Designing a minibinder against a DUF4180 domain-containing protein

The starting design is a 71-residue, three-helix minibinder with no reliably predicted way of sitting on its target, a DUF4180 domain-containing protein from Sphingobacterium thalpophilum.

Target sequence: MKIDILKLNDEHIAEVSGDGILLKDLEDGLQIMADCGGVQAYKAILYQENISPDFFELKTRLAGDILQKYTLYDFDIAIVGDFERYNSKSLNDFIFESNKRKKINFVATRDEAIRKLTRS

Starting binder sequence: MIKELFLDVIKDALFIFRNSPKPKRKFLEEAREIYEEAIGDEDEFTEEDLERAKKIMKKVMRLRKEEKENQ

Here is the predicted structure of the unmutated complex.
Amino acid sequence: MKIDILKLNDEHIAEVSGDGILLKDLEDGLQIMADCGGVQAYKAILYQENISPDFFELKTRLAGDILQKYTLYDFDIAIVGDFERYNSKSLNDFIFESNKRKKINFVATRDEAIRKLTRS
Amino acid sequence: MIKELFLDVIKDALFIFRNSPKPKRKFLEEAREIYEEAIGDEDEFTEEDLERAKKIMKKVMRLRKEEKENQ
Repeated sequence: MKIDILKLNDEHIAEVSGDGILLKDLEDGLQIMADCGGVQAYKAILYQENISPDFFELKTRLAGDILQKYTLYDFDIAIVGDFERYNSKSLNDFIFESNKRKKINFVATRDEAIRKLTRS
Repeated sequence: MIKELFLDVIKDALFIFRNSPKPKRKFLEEAREIYEEAIGDEDEFTEEDLERAKKIMKKVMRLRKEEKENQ
């Protein structure tokens, strides 16, 4: 797992990347948050390719559980990927509501991720 | 309810700190004692208790920064 730090508006944004799946369960979600916090970043950019497909299957409750934890600890993320390819009403509703609350943001590009995380 | 959230925060802090490269034993013992006292405490938990637990979590995350700088 590689963490690159972006320093914008007196905030640290962690860009998290790596080979393969970095986020497959709730323990990975806590570990990612802790590693980012260790470099004083409480906002992070994640990439869809590093996230287990189970996250995008709402019946697993992984996305909901992670959202609950990140909300509790004031950790904001943006996930960069292609979310138009999902043909699930429940997932699309979750994405829509998540983007309104700005704790987990689903965006198409890295530049949009940066804008979403810095406009507060 | 609030007690369950309090306990979840303390468990998360213990998980994160226990998985640190060089966890401070004294802090782990303090956090464990807080958890054990809360299990046996039948008093009502408040939002102030939850905020106290969140401060412990923030302290754990800051202590990870110190450990990373020493590596």

Every structure and every effect on binding here is computed, not measured. Each round makes one or more changes to the incumbent, the best binder so far.

Round 1. Is the combination of D8E, V9A and K65R an upgrade? Prediction: No, a downgrade, and the starting design stays. On binder helix 1, an acidic side chain lengthens and a hydrophobic one shrinks, while helix 3 trades one positive residue for another. Neither design has a dependable pose, so contacts cannot explain the loss.

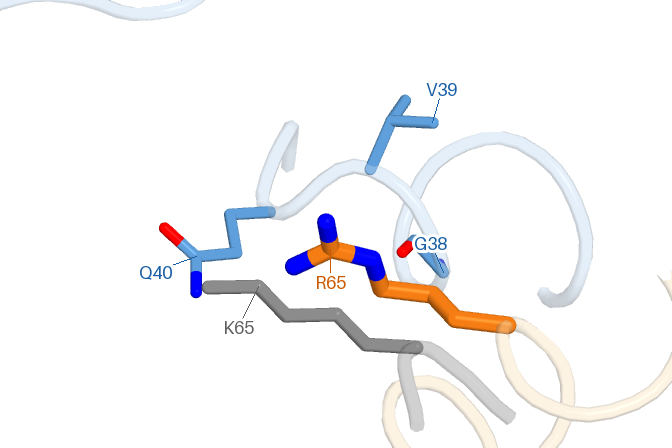
Binder change K65R near target G38, V39 and Q40, with the old side chain gray, the new one orange and target residues blue. Here and below, any dashes link polar atoms that lie close in one sampled model; the discussion ignores those that don't recur across predictions.

Round 2. Could you tell me whether R64N improves affinity for the target? Prediction: No, modelled affinity is steady, and the change is not kept. A long, positive arginine on binder helix 3 becomes a short, neutral asparagine, and the binder's placement is uncertain with either.

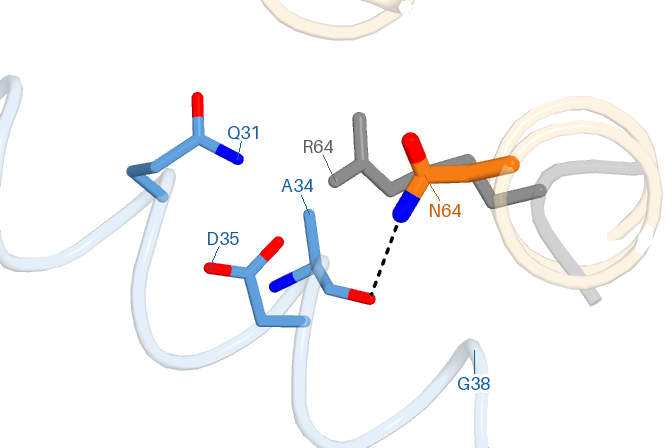
Binder change R64N beside target Q31, A34, D35 and G38.

Round 3. Does D12K leave the target bound more firmly than the incumbent does? Prediction: No, less firmly, so binder D12 stays. The change turns a negative charge on helix 1 positive. That may hint that an acid suits this position, but neither pose is trustworthy enough to name a partner.

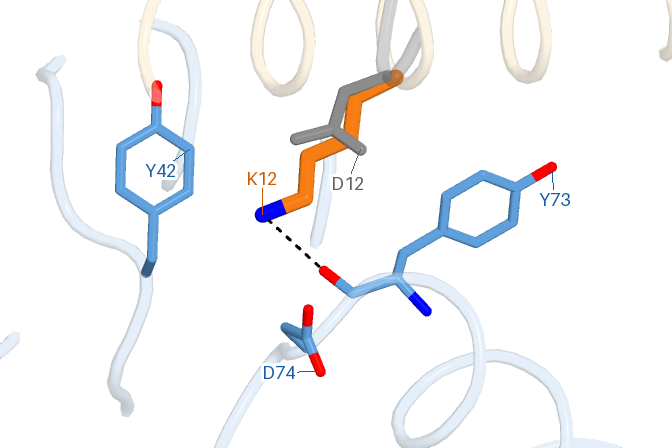
Binder change D12K with target Y42, Y73 and D74, the old binder laid onto the new pose.

Round 4. True or false: D12M, M57F and R64N together make a weaker binder. Prediction: True, it is expected to be weaker, and none is kept. Helix 1 loses an acid, while helix 3 gains an aromatic ring and loses a positive charge. R64N alone made little difference, which casts suspicion on the other two, though there is still no settled pose to inspect.

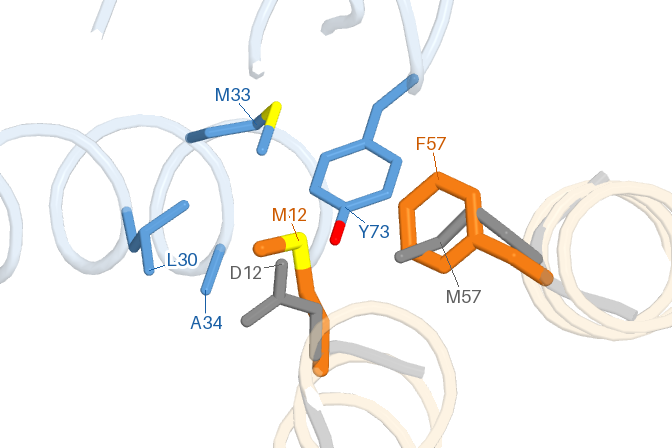
Binder changes D12M and M57F with target L30, M33, A34 and Y73, the old binder laid onto the new pose.

Round 5. What happens to affinity when M1S, D8E and K65S are introduced? Prediction: Computed affinity rises, and all three enter the incumbent. A credible pose now appears. Binder E8, on helix 1, forms a salt bridge with target K69 and rests against target L72. Binder S65, on helix 3, nestles against target G38 and hydrogen-bonds to its backbone, while S1, in a binder loop, makes no lasting contact. Glutamate's extra reach or serine's small size could help, but their effects cannot be separated.

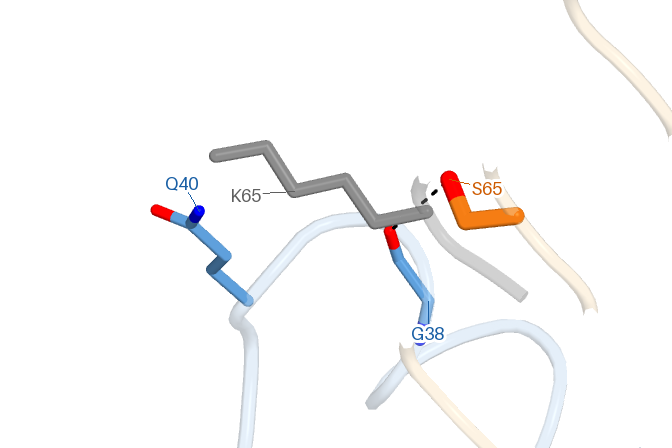
Binder change K65S beside target G38 and Q40.

Round 6. Is the set I16V, N19Y and M61L an upgrade? Prediction: No, a large downgrade, and the incumbent stands. Beforehand, binder I16 on helix 1 lies against target L30 and A34, binder N19 grazes target Q31, and binder M61 on helix 3 covers target M33, A34 and G37. Afterward the pose is uncertain. Smaller valine and branched leucine may fit this hydrophobic surface poorly, or tyrosine may crowd its edge.

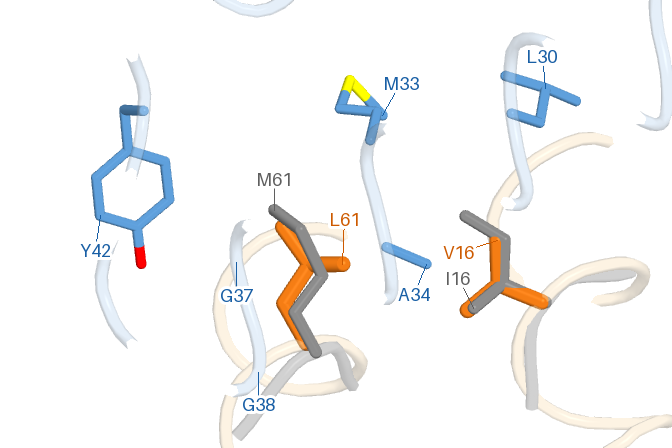
Binder changes M61L and I16V with target L30, M33, A34, G37, G38 and Y42.

Round 7. Would you say that D12S, F15W and K68M improve affinity? Prediction: No, modelled affinity drops sharply, and all are discarded. In the incumbent, D12 forms a salt bridge with target K69, hydrogen-bonds to target Y73 and touches target L30. Binder F15, also on helix 1, leans on target E27 and L30, while binder K68 on helix 3 pairs with target D35. The variant has no reliable placement, plausibly because two salt bridges go at once, though the bulkier tryptophan may contribute.

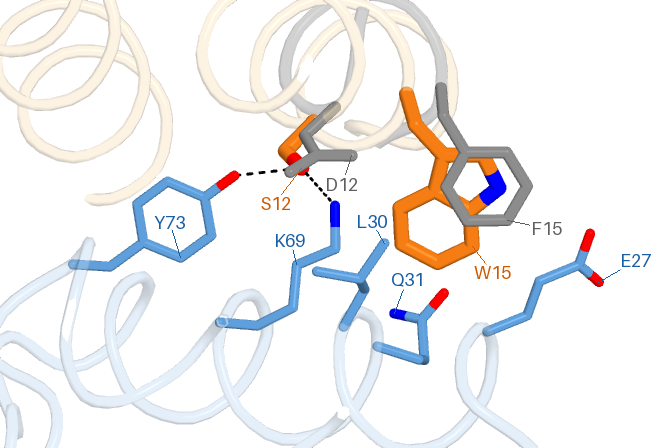
Binder changes D12S and F15W with target E27, L30, Q31, K69 and Y73.

Round 8. I'm curious: does I16L leave the target more firmly bound? Prediction: Yes, more firmly, and L16 joins the incumbent. Isoleucine at this helix 1 position contacts target L30 and A34; leucine keeps both and adds target Q31. The two are the same size, but leucine branches farther from the backbone and favors helices, either of which may improve the fit.

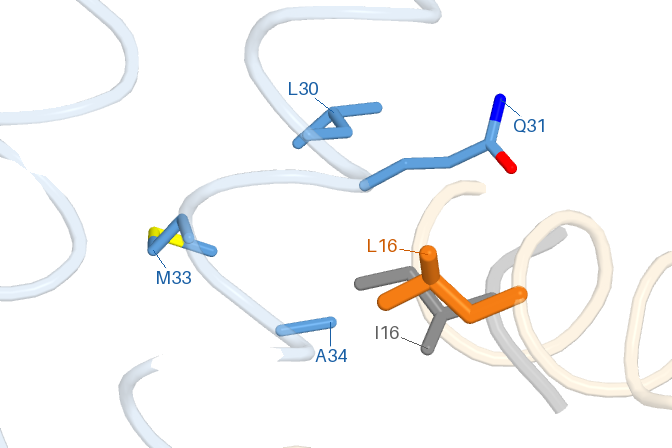
Binder change I16L with target L30, Q31, M33 and A34.

Round 9. True or false: V9I, S65R and E67A weaken binding. Prediction: False, the binder is expected to be stronger, and all three carry forward. On helix 1, binder I9 meets target L72 and Y73 as valine did, with more hydrophobic bulk. On helix 3, binder R65 keeps the contact with target G38 and extends to V39, while position 67 has no steady partner before or after. Binder K54 loses its packing against target L72. Fuller coverage by I9 or R65 may outweigh that, but no change is tested alone.

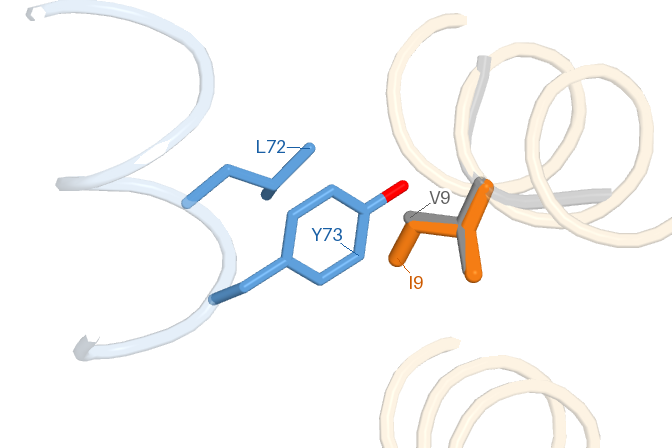
Binder change V9I beside target L72 and Y73.

Round 10. What happens to affinity with E51Q? Prediction: Computed affinity holds steady, and the incumbent keeps E51. Neither the acid nor the amide at this helix 3 position engages the target consistently, which probably explains why the charge matters little.

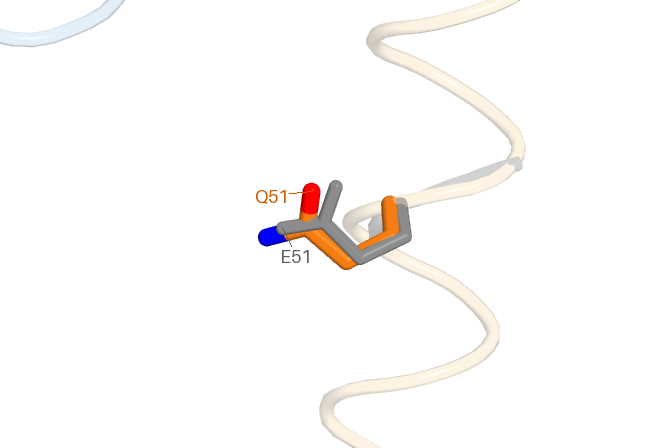
Binder change E51Q, with no target residue close enough to draw.

Round 11. Do E8D, D12S and K54E amount to an upgrade? Prediction: No, a severe downgrade, and none is adopted. In the incumbent, E8 and D12 both form salt bridges with target K69, D12 hydrogen-bonds to target Y73, and K54 on helix 3 only brushes target L72. The variant cannot be placed with confidence. Shortening one acid and removing the other may undo the hold on target K69, although the charge reversal at binder position 54 could also matter.

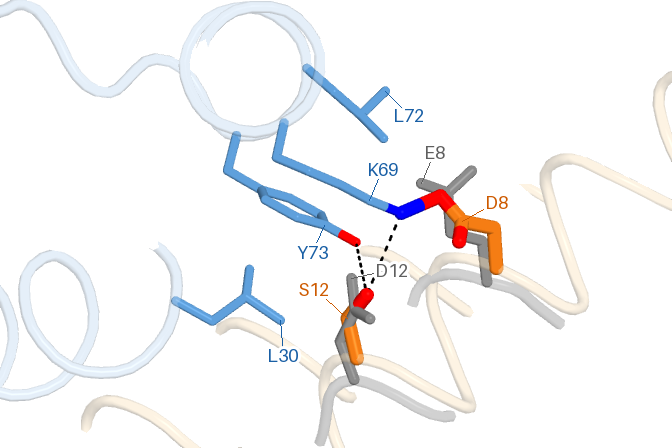
Binder changes D12S and E8D with target L30, K69, L72 and Y73.

Round 12. Can you tell whether L28I improves affinity? Prediction: Yes, modelled affinity improves, and I28 is kept. This position on binder helix 2 makes no stable target contact with either side chain, and binder F15 actually loses its contact with target L30. The contacts do not explain the gain; an adjustment within the binder's own fold is one possibility.

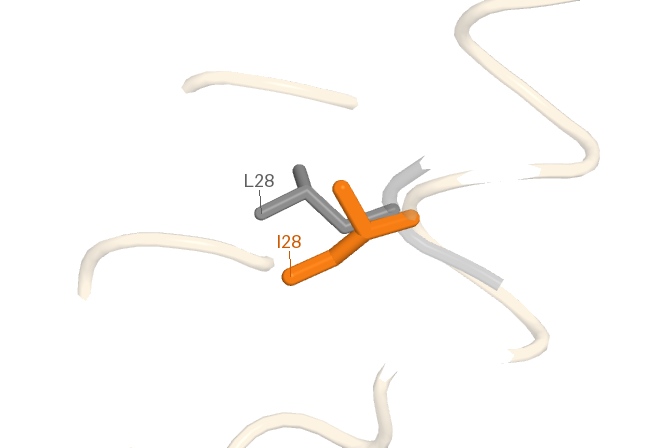
Binder change L28I, with no target residue within drawing range.

Round 13. Is the target held more firmly with K11Q than by the incumbent? Prediction: No, about as firmly, so binder K11 remains. Although it sits on helix 1 next to D12, neither lysine nor glutamine finds a lasting partner on the target, so its charge seems dispensable.

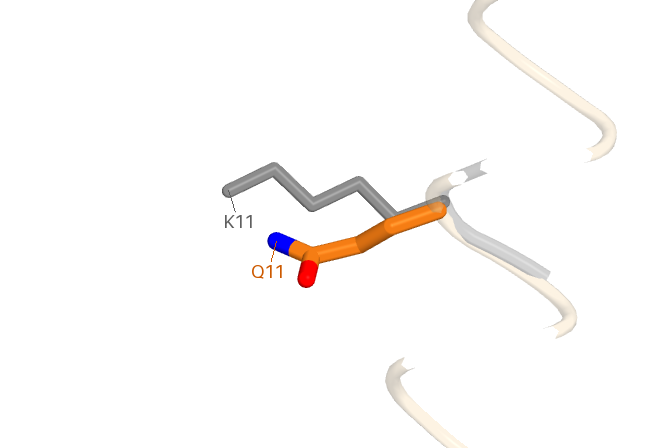
Binder change K11Q, with no target residue near enough to show.

Round 14. True or false: I9M, D12V and M61H make a weaker binder. Prediction: True, it is expected to be far weaker, and the incumbent stays. Before the changes, binder I9 sits against target L72 and Y73, binder D12 bonds with target K69 and Y73, and binder M61 lies across target M33, A34 and G37. After them, no convincing pose remains. Valine cannot make aspartate's polar bonds, and histidine puts a polar ring where the target is nonpolar, but any of the three could be responsible.

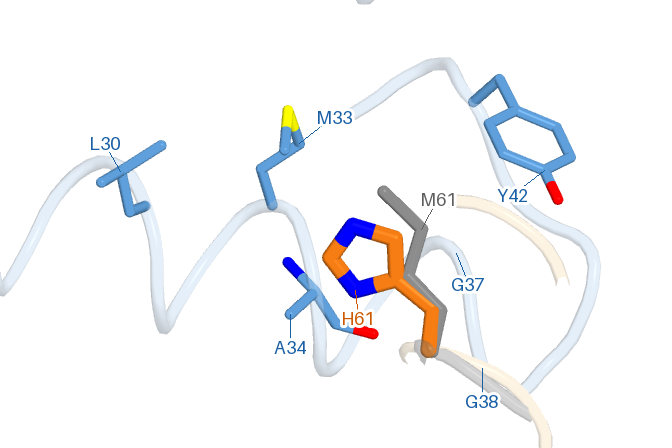
Binder change M61H with target L30, M33, A34, G37, G38 and Y42, the variant laid onto the earlier design's pose.

Round 15. What happens to affinity when K68M is introduced alone? Prediction: Computed affinity falls, and binder K68 is retained. The lysine on helix 3 forms a salt bridge with target D35, whereas methionine only skims that residue. Methionine is similarly long but uncharged, which suggests that the positive charge is what counts.

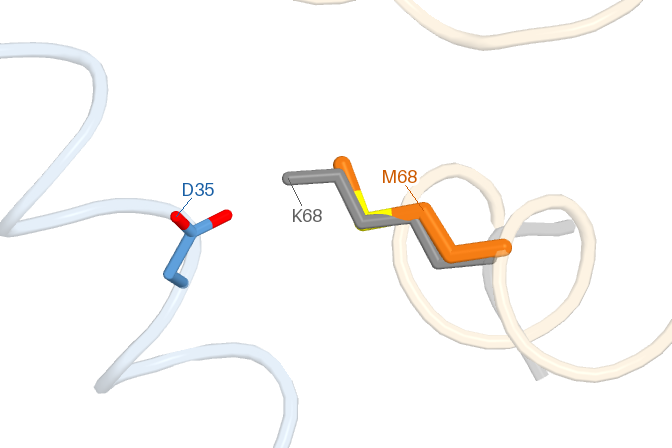
Binder change K68M beside target D35.

Round 16. Is A31L an upgrade? Prediction: Yes, an upgrade, and L31 becomes part of the incumbent. Neither alanine nor leucine at this binder helix 2 position stays in touch with the target, so contacts offer no explanation. The larger hydrophobic side chain might brace the helical bundle from within.

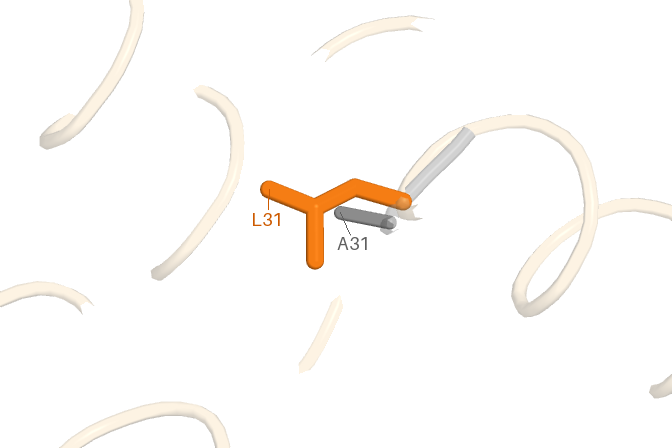
Binder change A31L, with no target residue close enough to appear.

Round 17. Could you say whether K54W improves affinity? Prediction: No, modelled affinity drops steeply, and binder K54 stays. The lysine on helix 3 makes only glancing contact with target L72. Tryptophan settles against target Y73 and the pose shifts: binder I9 loses target L72, binder L16 loses target Q31, and binder R65 loses target V39. The bulky ring appears to gain its contact by displacing both binding helices.

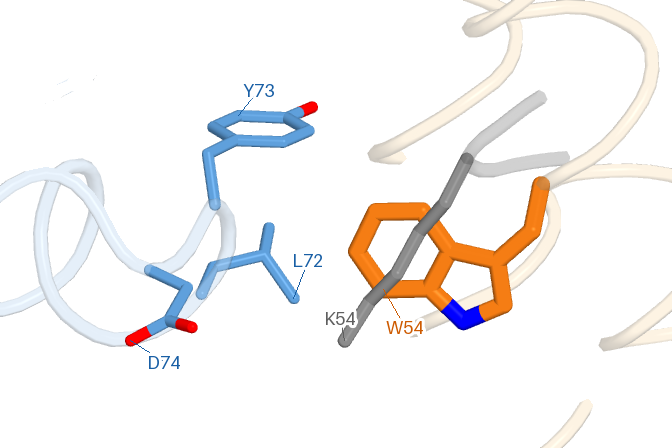
Binder change K54W with target L72, Y73 and D74.

The best design overall is the incumbent from round 16, carrying M1S, D8E, V9I, I16L, L28I, A31L, K65R (by way of serine) and E67A. It has a confidently modelled interface and is predicted to bind far better than the start.

Final binder sequence: SIKELFLEIIKDALFLFRNSPKPKRKFIEELREIYEEAIGDEDEFTEEDLERAKKIMKKVMRLRREAKENQ

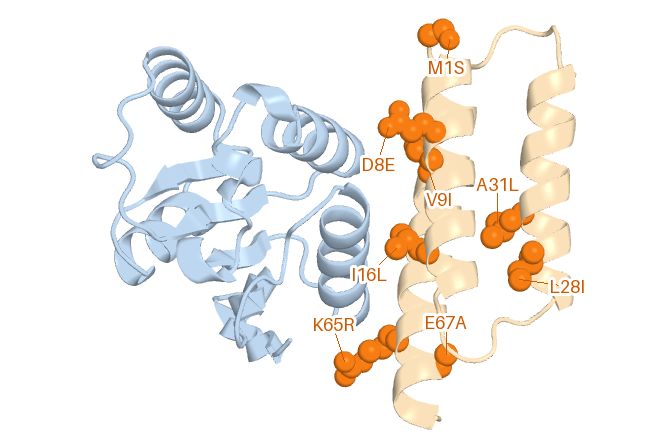
The whole final complex, with the target pale blue, the binder pale orange and side chains that differ from the start as orange spheres.

The predictions favor a binder that lays helices 1 and 3 against the target's helices, pairing hydrophobic contact with matched charges. Binder helix 1 should offer acids, E8 and D12, to target K69, with D12 also hydrogen-bonding to target Y73. Every variant that replaces D12 fares worse, though most carry other changes too. Binder helix 3 should offer positive R64 and K68 to target D35, with the clearer evidence for K68.

For packing, the favored design sets binder I9 against target L72 and Y73, and binder M57 against that same tyrosine. Binder F15 and L16 cover target L30 and Q31, with leucine preferred to isoleucine at 16. The binder's flexible, nonpolar M61 lies over target M33, A34 and G37, and its long R65 reaches target G38 and V39. Of these choices, only L16 is tested alone. Away from the interface, the predictions also favor I28 and L31 on binder helix 2.

The predictions argue against removing the charges that face target K69 and D35, and against tryptophan at binder position 54. They also suggest caution in replacing binder M61, since both sets of changes that do so lose a dependable pose.